The target is a methyltransferase type 12 domain-containing protein from Bacteroidota.

Target sequence: METIDTIKLLGQVPNQAPQVWADIGAGTGVFTVALQMLLAPQSTVWAVDKNPHVLWSLPKQNEVNISVEEGNFERAMDLPLFDGIVMANALHYATDPAVVLQNVLQHLKPSGTFILIEYDTSIPNPPWVPYPVSLAHFQKLASQLGLNSPKELHRVSSQYGQNSIYSVSCQSLQKS

Starting minibinder sequence: MNYDPDNEEQAVAVLLKLLAAYVAERKGEEPPYSKEEIEKMKKGLRKFLEKEGIKPSNFPFFR

Modelled complex:
Amino acid sequence: METIDTIKLLGQVPNQAPQVWADIGAGTGVFTVALQMLLAPQSTVWAVDKNPHVLWSLPKQNEVNISVEEGNFERAMDLPLFDGIVMANALHYATDPAVVLQNVLQHLKPSGTFILIEYDTSIPNPPWVPYPVSLAHFQKLASQLGLNSPKELHRVSSQYGQNSIYSVSCQSLQKS
Amino acid sequence: MNYDPDNEEQAVAVLLKLLAAYVAERKGEEPPYSKEEIEKMKKGLRKFLEKEGIKPSNFPFFR
């Protein structure tokens, strides 16, 4: 996935005041680096993954700090509250995405932004995409989990598949 | 210096330079490029971003 595609998938994020965001299931940190280019200086991105080894070598750019944490989003995580959370290509490993989302969203501030980036399919492709979360499936989950109606930000064609990768933004309906 | 990027690699290089200049200006430090160079880079990057369908205001230095 090219850098310009990751920027398009994230869309508009707050960039005029420092923010604290999380990249949950950060993998190699592709979206962590994209957030560094989009967020205001003095923001922080928490890059959280089960296997965080490559994340410690990520560049520090635009005075956006990276906090690398080992975490399993299927279990309790010792994380602060965030202004925004991104889950990119990570949720499809969850057999029960509602439980994982409930666990992750407890770390989202009231009126915080949640961005999901996933394959728009319901057809499993193990071991790579074992439990896909289509856009339609996520829309149902969002209504059940106290999020507003998801707004699609961007869509990228998969090079080897017939399915696109979508990004959606939604906000917590919790007010305080 | 390439002020008129027409591919991703060139655009990212300009983007990173503008981010470094923005950070220096916010800190009250001398930026690594002249005002003329910064304005040329902004003009070229804006054109690339608009061609790609990316709002320039998505970046902190275009506000």
């Amino acid at each position: 996935m090219e850098t310009i595609d990751t920027i398009k998938l994230l869309g508009q994020v707050p960039n005029q005041a420092p923010q604290v965001w999380a990249d949950i299931g950060a993998g190699t940190g592709v979206f962590t680096v994209a957030l560094q280019m989009l967020l205001a200086p003095q923001s922080t991105v928490w890059a959280v993954d089960k296997n965080p080894h490559v994340l410690w070598s990520l560049p520090k750019q635009n005075e956006v700090n990276i906090s690398v944490e080992e975490g399993n989003f299927e279990r309790a995580m010792d994380l602060p509250l965030f202004d925004g959370i991104v889950m990119a290509n990570a949720l499809h490993y969850a057999t029960d995405p509602a439980v994982v989302l409930q666990n992750v969203l407890q770390h989202l501030k009231p009126s915080g932004t949640f961005i999901l980036i996933e394959y728009d399919t319901s057809i499993p492709n193990p071991p790579w995409v074992p439990y896909p979360v289509s856009l339609a499936h996520f829309q149902k989950l969002a209504s059940q989990l106290g999020l507003n109606s998801p707004k699609e930000l961007h869509r990228v064609s998969s090079q080897y598949g017939q399915n696109s990768i979508y990004s959606v933004s939604c906000q917590s309906l919790q007010k305080s | 210096m390439n002020y008129d990027p027409d591919n991703e690699e060139q655009a990212v290089a300009v983007l990173l330079k503008l981010l470094a200049a923005y950070v220096a200006e916010r800190k009250g430090e001398e930026p690594p490029y002249s005002k003329e160079e910064i304005e040329k880079m902004k003009k070229g990057l804006r054109k690339f971003l608009e061609k790609e369908g990316i709002k320039p205001s998505n970046f902190p230095f275009f506000r």

All structures and outcomes described here are computed predictions, and none comes from an experiment.

The first mutant changes R to K at position 26 of the binder, and predicted binding is essentially unchanged. R26, in the first helix, rests against target P41, whereas lysine finds no lasting partner. Binder V23 now reaches P41 and may compensate. The starting design remains the baseline.

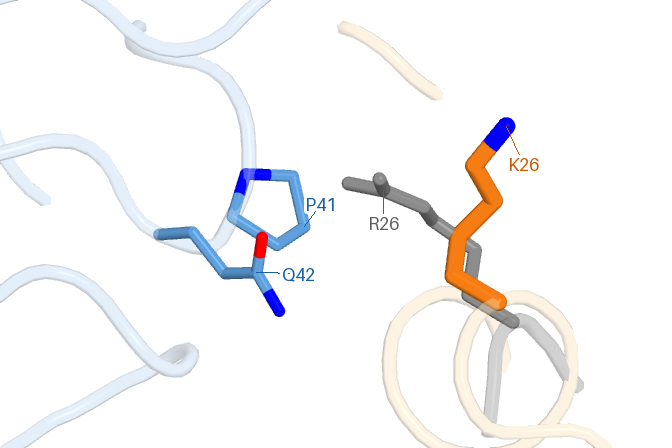
R to K at position 26 near target P41 and Q42, with the old side chain in gray, the new one in orange and target residues in blue. The close-ups each come from a single predicted structure, whose polar contacts are dashed; the text goes by what most predictions agree on, which may be fewer bonds.

Changing E to D at position 8 is predicted to improve binding, and this mutant becomes the baseline. Both acids sit in the first helix against target I4 and the like-charged E2. The shorter side chain shifts a hydrogen bond from the backbone of target T3 to that of I4, which may offer better geometry in this design.

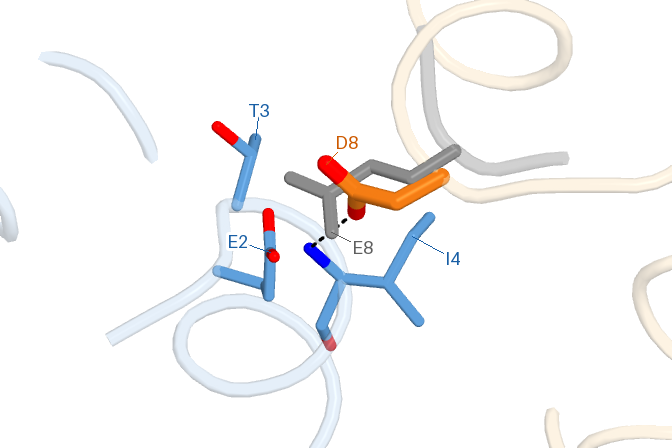
E to D at position 8, with target E2, T3 and I4.

The mutation L to D at position 19 is computed to be strongly unfavorable and is dropped. Leucine extends from the first helix to target M37 and N62, but aspartate retains only N62. The likely cost is the loss of hydrophobic contact with methionine, compounded by a charge that is hard to shield from water.

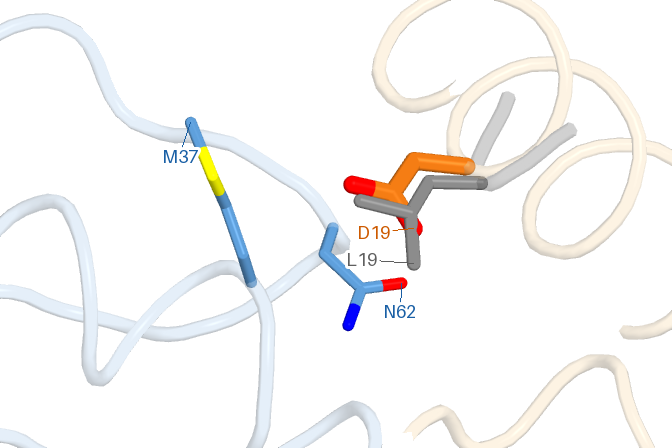
L to D at position 19, with target M37 and N62.

With V to Y at position 23, predicted binding is weaker, so valine stays. Tyrosine keeps the contacts with target N62 and E63, reaches P41 and hydrogen-bonds to the N62 backbone. Its neighbors in the first helix rearrange, however: binder L19 loses target N62, binder Y22 loses target P41, and the salt bridge to target E63 passes from binder K27 to R26. The large ring may disturb more than it adds.

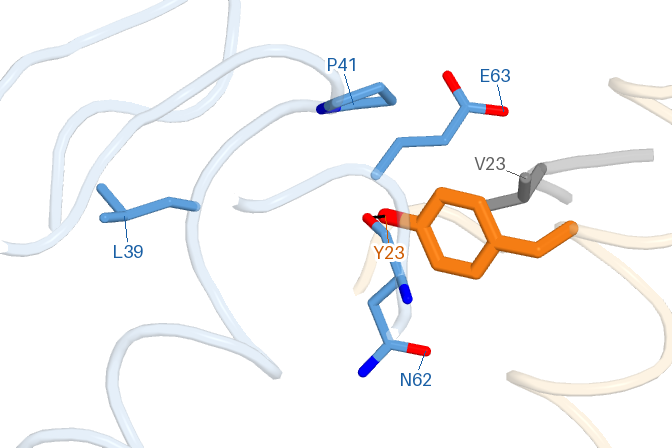
V to Y at position 23, with target L39, P41, N62 and E63.

A mutant with D to L at position 8 scores far below the baseline and is set aside. Aspartate touches target E2 and I4 and hydrogen-bonds to the I4 backbone, a bond that a leucine side chain cannot form. This suggests a need for a polar group, although the mutant cannot be placed reliably on the target and its contacts are unknown.

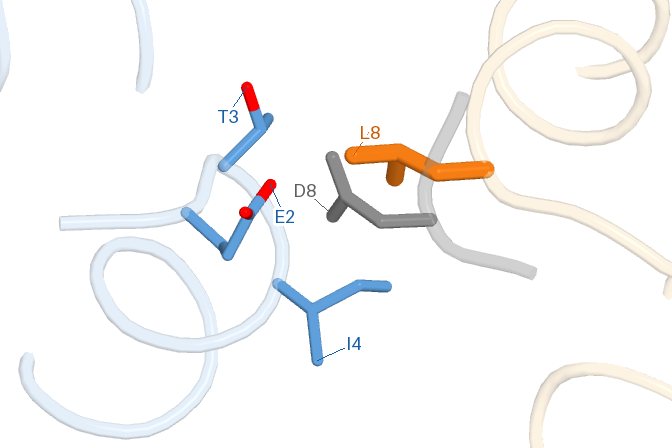
D to L at position 8, with target E2, T3 and I4.

The mutation L to I at position 15 is computed to be favorable and enters the baseline. Leucine, in the first helix, only grazes target I7 and M37, while isoleucine settles against M37. Because the two side chains are isomers, the gain probably comes from shape, with branching nearer the backbone fitting the methionine better.

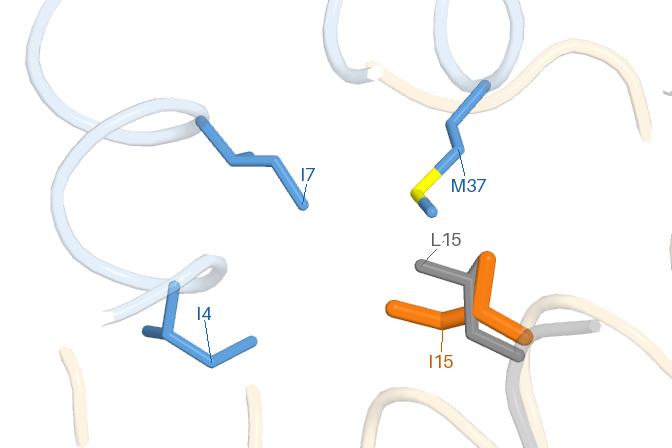
L to I at position 15, with target I4, I7 and M37.

Changing A to P at position 11 is predicted to impair binding, and alanine is retained. Its faint contact with target I4 disappears, and binder D8 loses both its contact with target E2 and a hydrogen bond to the T3 backbone present in the baseline. Proline lacks a backbone amide hydrogen, so it plausibly distorts the first helix and displaces D8, a turn away.

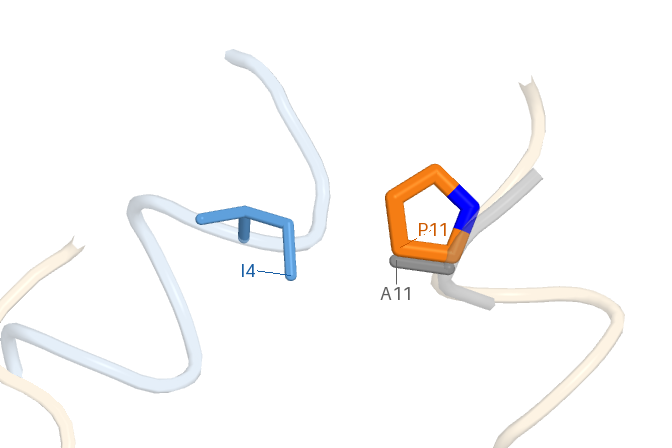
A to P at position 11, with target I4.

With L to H at position 19, predicted binding is stronger, and the mutation is carried forward. Histidine preserves leucine's contacts with target M37 and N62 and adds a hydrogen bond to the M37 backbone. Binder V12 also gains contact with target M37, and binder P60 with target A40. The ring seems to suit a site where a hydrophobic side chain lies beside an available backbone group.

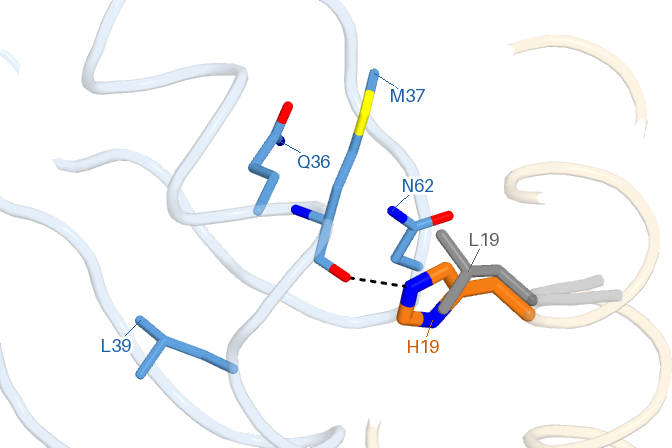
L to H at position 19, with target Q36, M37, L39 and N62.

A mutant with A to S at position 13 scores level with the baseline and is not adopted. Neither residue at this site in the first helix engages the target consistently, so the added hydroxyl presumably has little to offer.

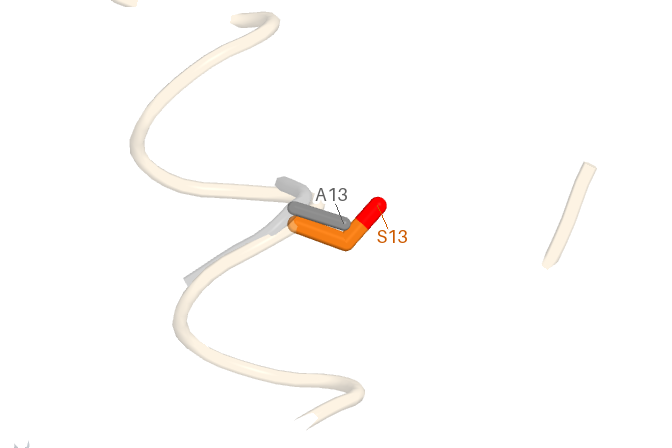
A to S at position 13, with no target residue near enough to be drawn.

The mutation E to G at position 52 is computed to be unfavorable, and glutamate stays. From the second helix, E52 lies against target I4 and K8 and forms a salt bridge with the lysine. Glycine keeps only the hydrogen bond from its backbone to K8, and binder D8 also loses its hold on target E2 and T3. The missing side chain probably explains the decline, though glycine may loosen the helix as well.

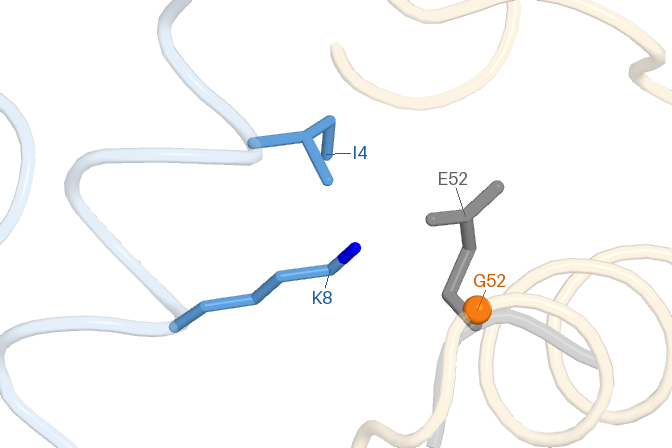
E to G at position 52, with target I4 and K8.

Changing H to Y at position 19 leaves predicted binding about the same, and the baseline keeps histidine. Tyrosine still meets target M37 and N62, extends to P41, and hydrogen-bonds to the backbone of L39 in place of M37. Either polar ring appears able to combine surface coverage with a bond to the target's main chain.

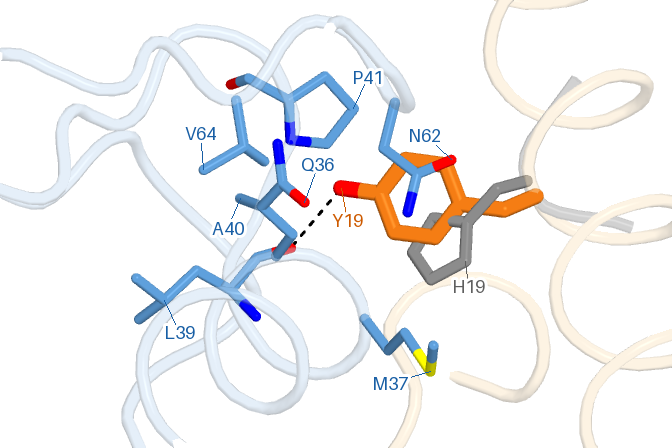
H to Y at position 19, with target M37, L39, P41, N62 and their neighbors.

The mutation N to T at position 58 is computed to be neutral and is not kept. This residue in the binder's terminal loop loses contact with target Q12, but its backbone still hydrogen-bonds to target N15. A new hydrogen bond from binder S57 to Q12 may offset the loss.

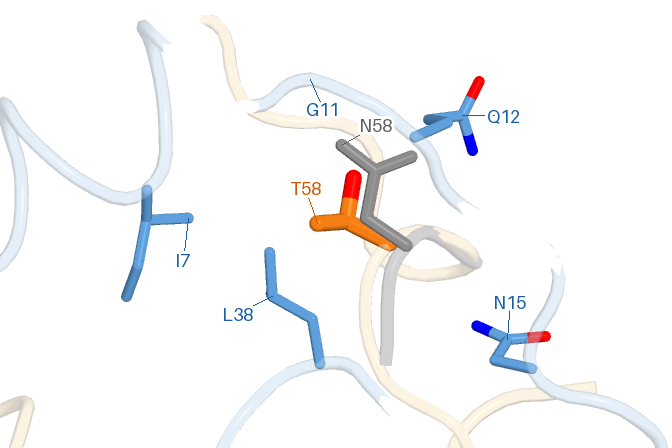
N to T at position 58, with target I7, G11, Q12, N15 and L38.

With D to N at position 8, predicted binding holds steady, and aspartate remains. The amide removes the like-charge pairing with target E2, but it also gives up the hydrogen bonds to the target backbone and touches only I4. These effects may cancel, and a negative charge appears dispensable here.

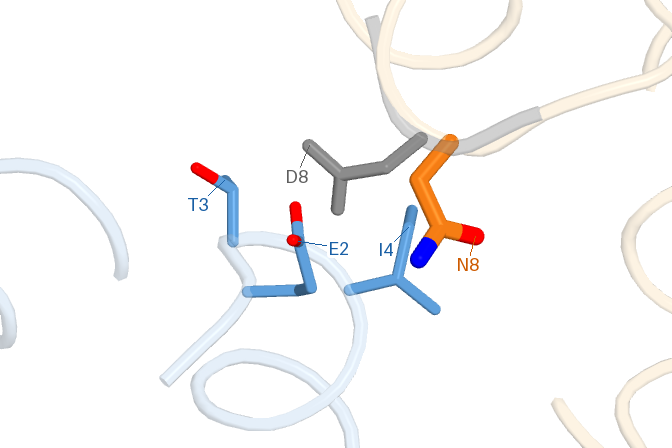
D to N at position 8, with target E2, T3 and I4.

A mutant with N to S at position 58 scores about the same as the baseline, which stands. Like threonine, serine keeps its backbone bond to target N15 and lets go of target Q12, which hydrogen-bonds to binder S57 instead. The main chain seems to matter more here than the side chain.

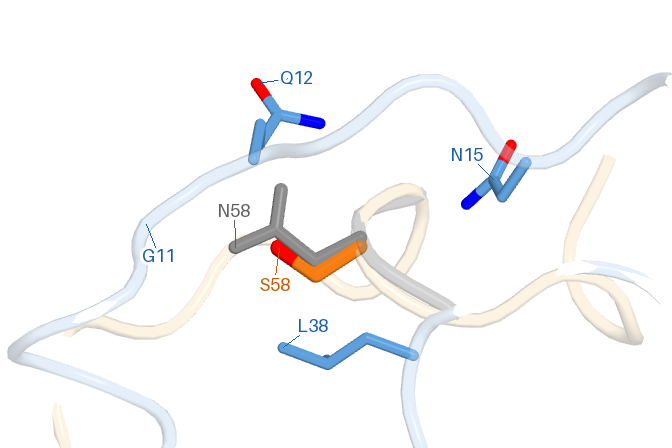
N to S at position 58, with target G11, Q12, N15 and L38.

Changing S to T at position 57 has no clear effect on predicted binding, so serine is retained. Both residues bond to target N15 through the backbone of the binder's loop, an interaction that the extra methyl group leaves intact.

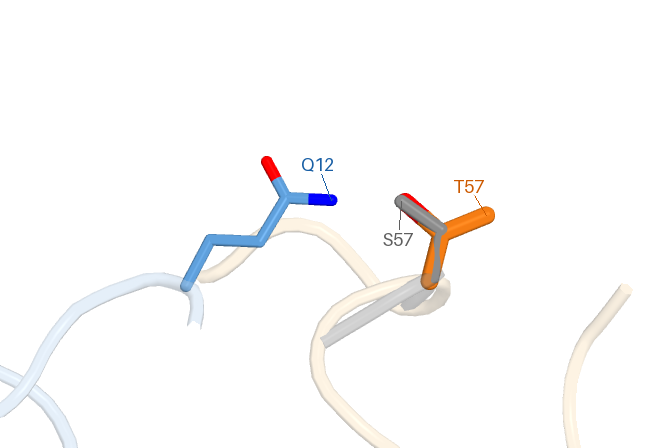
S to T at position 57, with target Q12.

The mutation N to Y at position 58 is computed to make little difference and is left out. Tyrosine maintains the interactions with target Q12 and N15 and also reaches G11, while binder S57 gains hydrogen bonding to Q12. The contacts do not explain why this broader engagement brings no benefit.

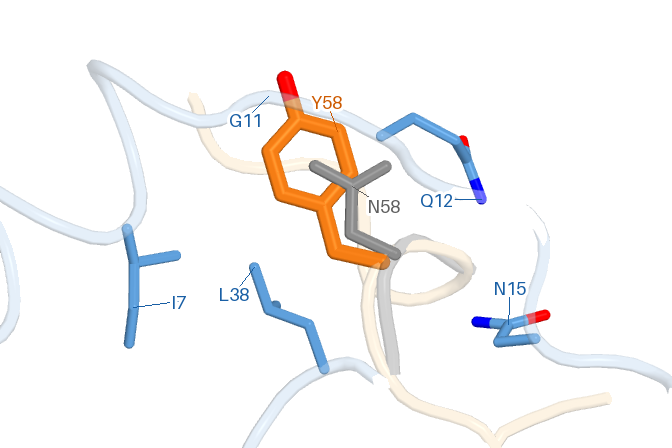
N to Y at position 58, with target I7, G11, Q12, N15 and L38.

A mutant with D to E at position 8 scores on a par with the baseline, which keeps aspartate. Glutamate reproduces the contacts with target E2, T3 and I4 and adds a hydrogen bond to T3. Elsewhere, binder I54 gains target I7, while binder L16 and E52 lose close contact with target M37 and K8, respectively. The earlier advantage of aspartate does not recur with I15 and H19 present, so it may depend on the surrounding sequence.

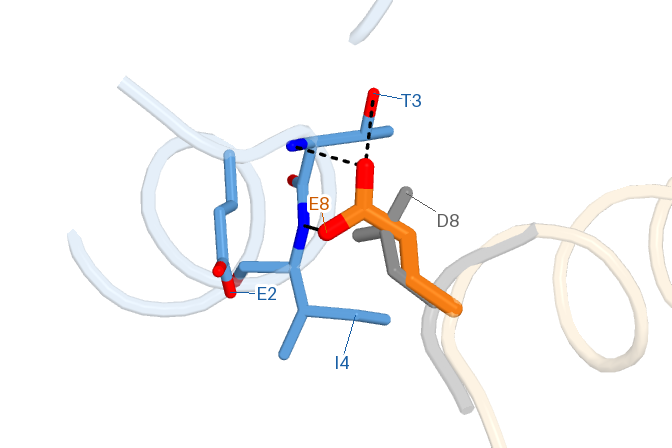
D to E at position 8, with target E2, T3 and I4.

The best design combines E to D at position 8, L to I at position 15 and L to H at position 19. Its predicted binding is far stronger than that of the starting design, and its interface is modelled with confidence.

Final sequence: MNYDPDNDEQAVAVILKLHAAYVAERKGEEPPYSKEEIEKMKKGLRKFLEKEGIKPSNFPFFR

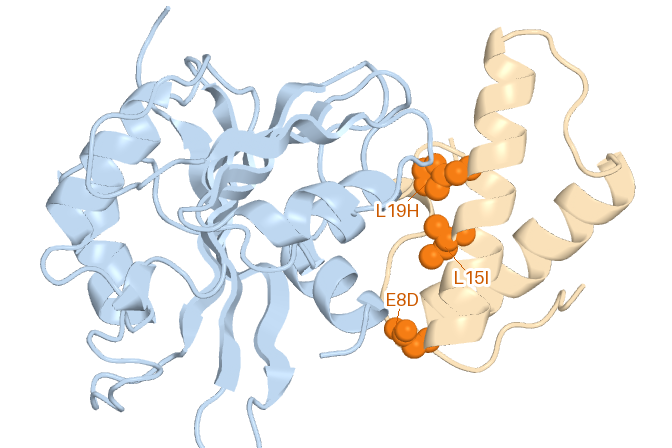
The whole final complex, with the target in pale blue, the binder in pale orange and the side chains that differ from the start as orange spheres.

Against this target, the predictions favor a binder whose first helix pairs hydrophobic contact around target M37 with hydrogen bonds to the target backbone. Binder position 8 calls for a polar side chain beside target T3 and I4, with D, N and E comparable in the final setting. Isoleucine is preferred to leucine at position 15, where it joins binder V12 and L16 around M37. Position 19 does best with a ring that can hydrogen-bond, either H or Y. Compact valine suits position 23, facing target P41, N62 and E63, and glutamate at position 52 complements target K8.

In the binder's terminal loop, positions 57 and 58 hold target N15 through their backbones and tolerate each substitution tried, as do helical positions 13 and 26. Binder Y22, F48 and F59 supply further nonpolar contact, and K27 pairs with target E63, but their importance is untested. The predictions disfavor leucine at position 8, proline at 11, aspartate at 19, a bulky tyrosine at 23 and removal of the side chain at 52.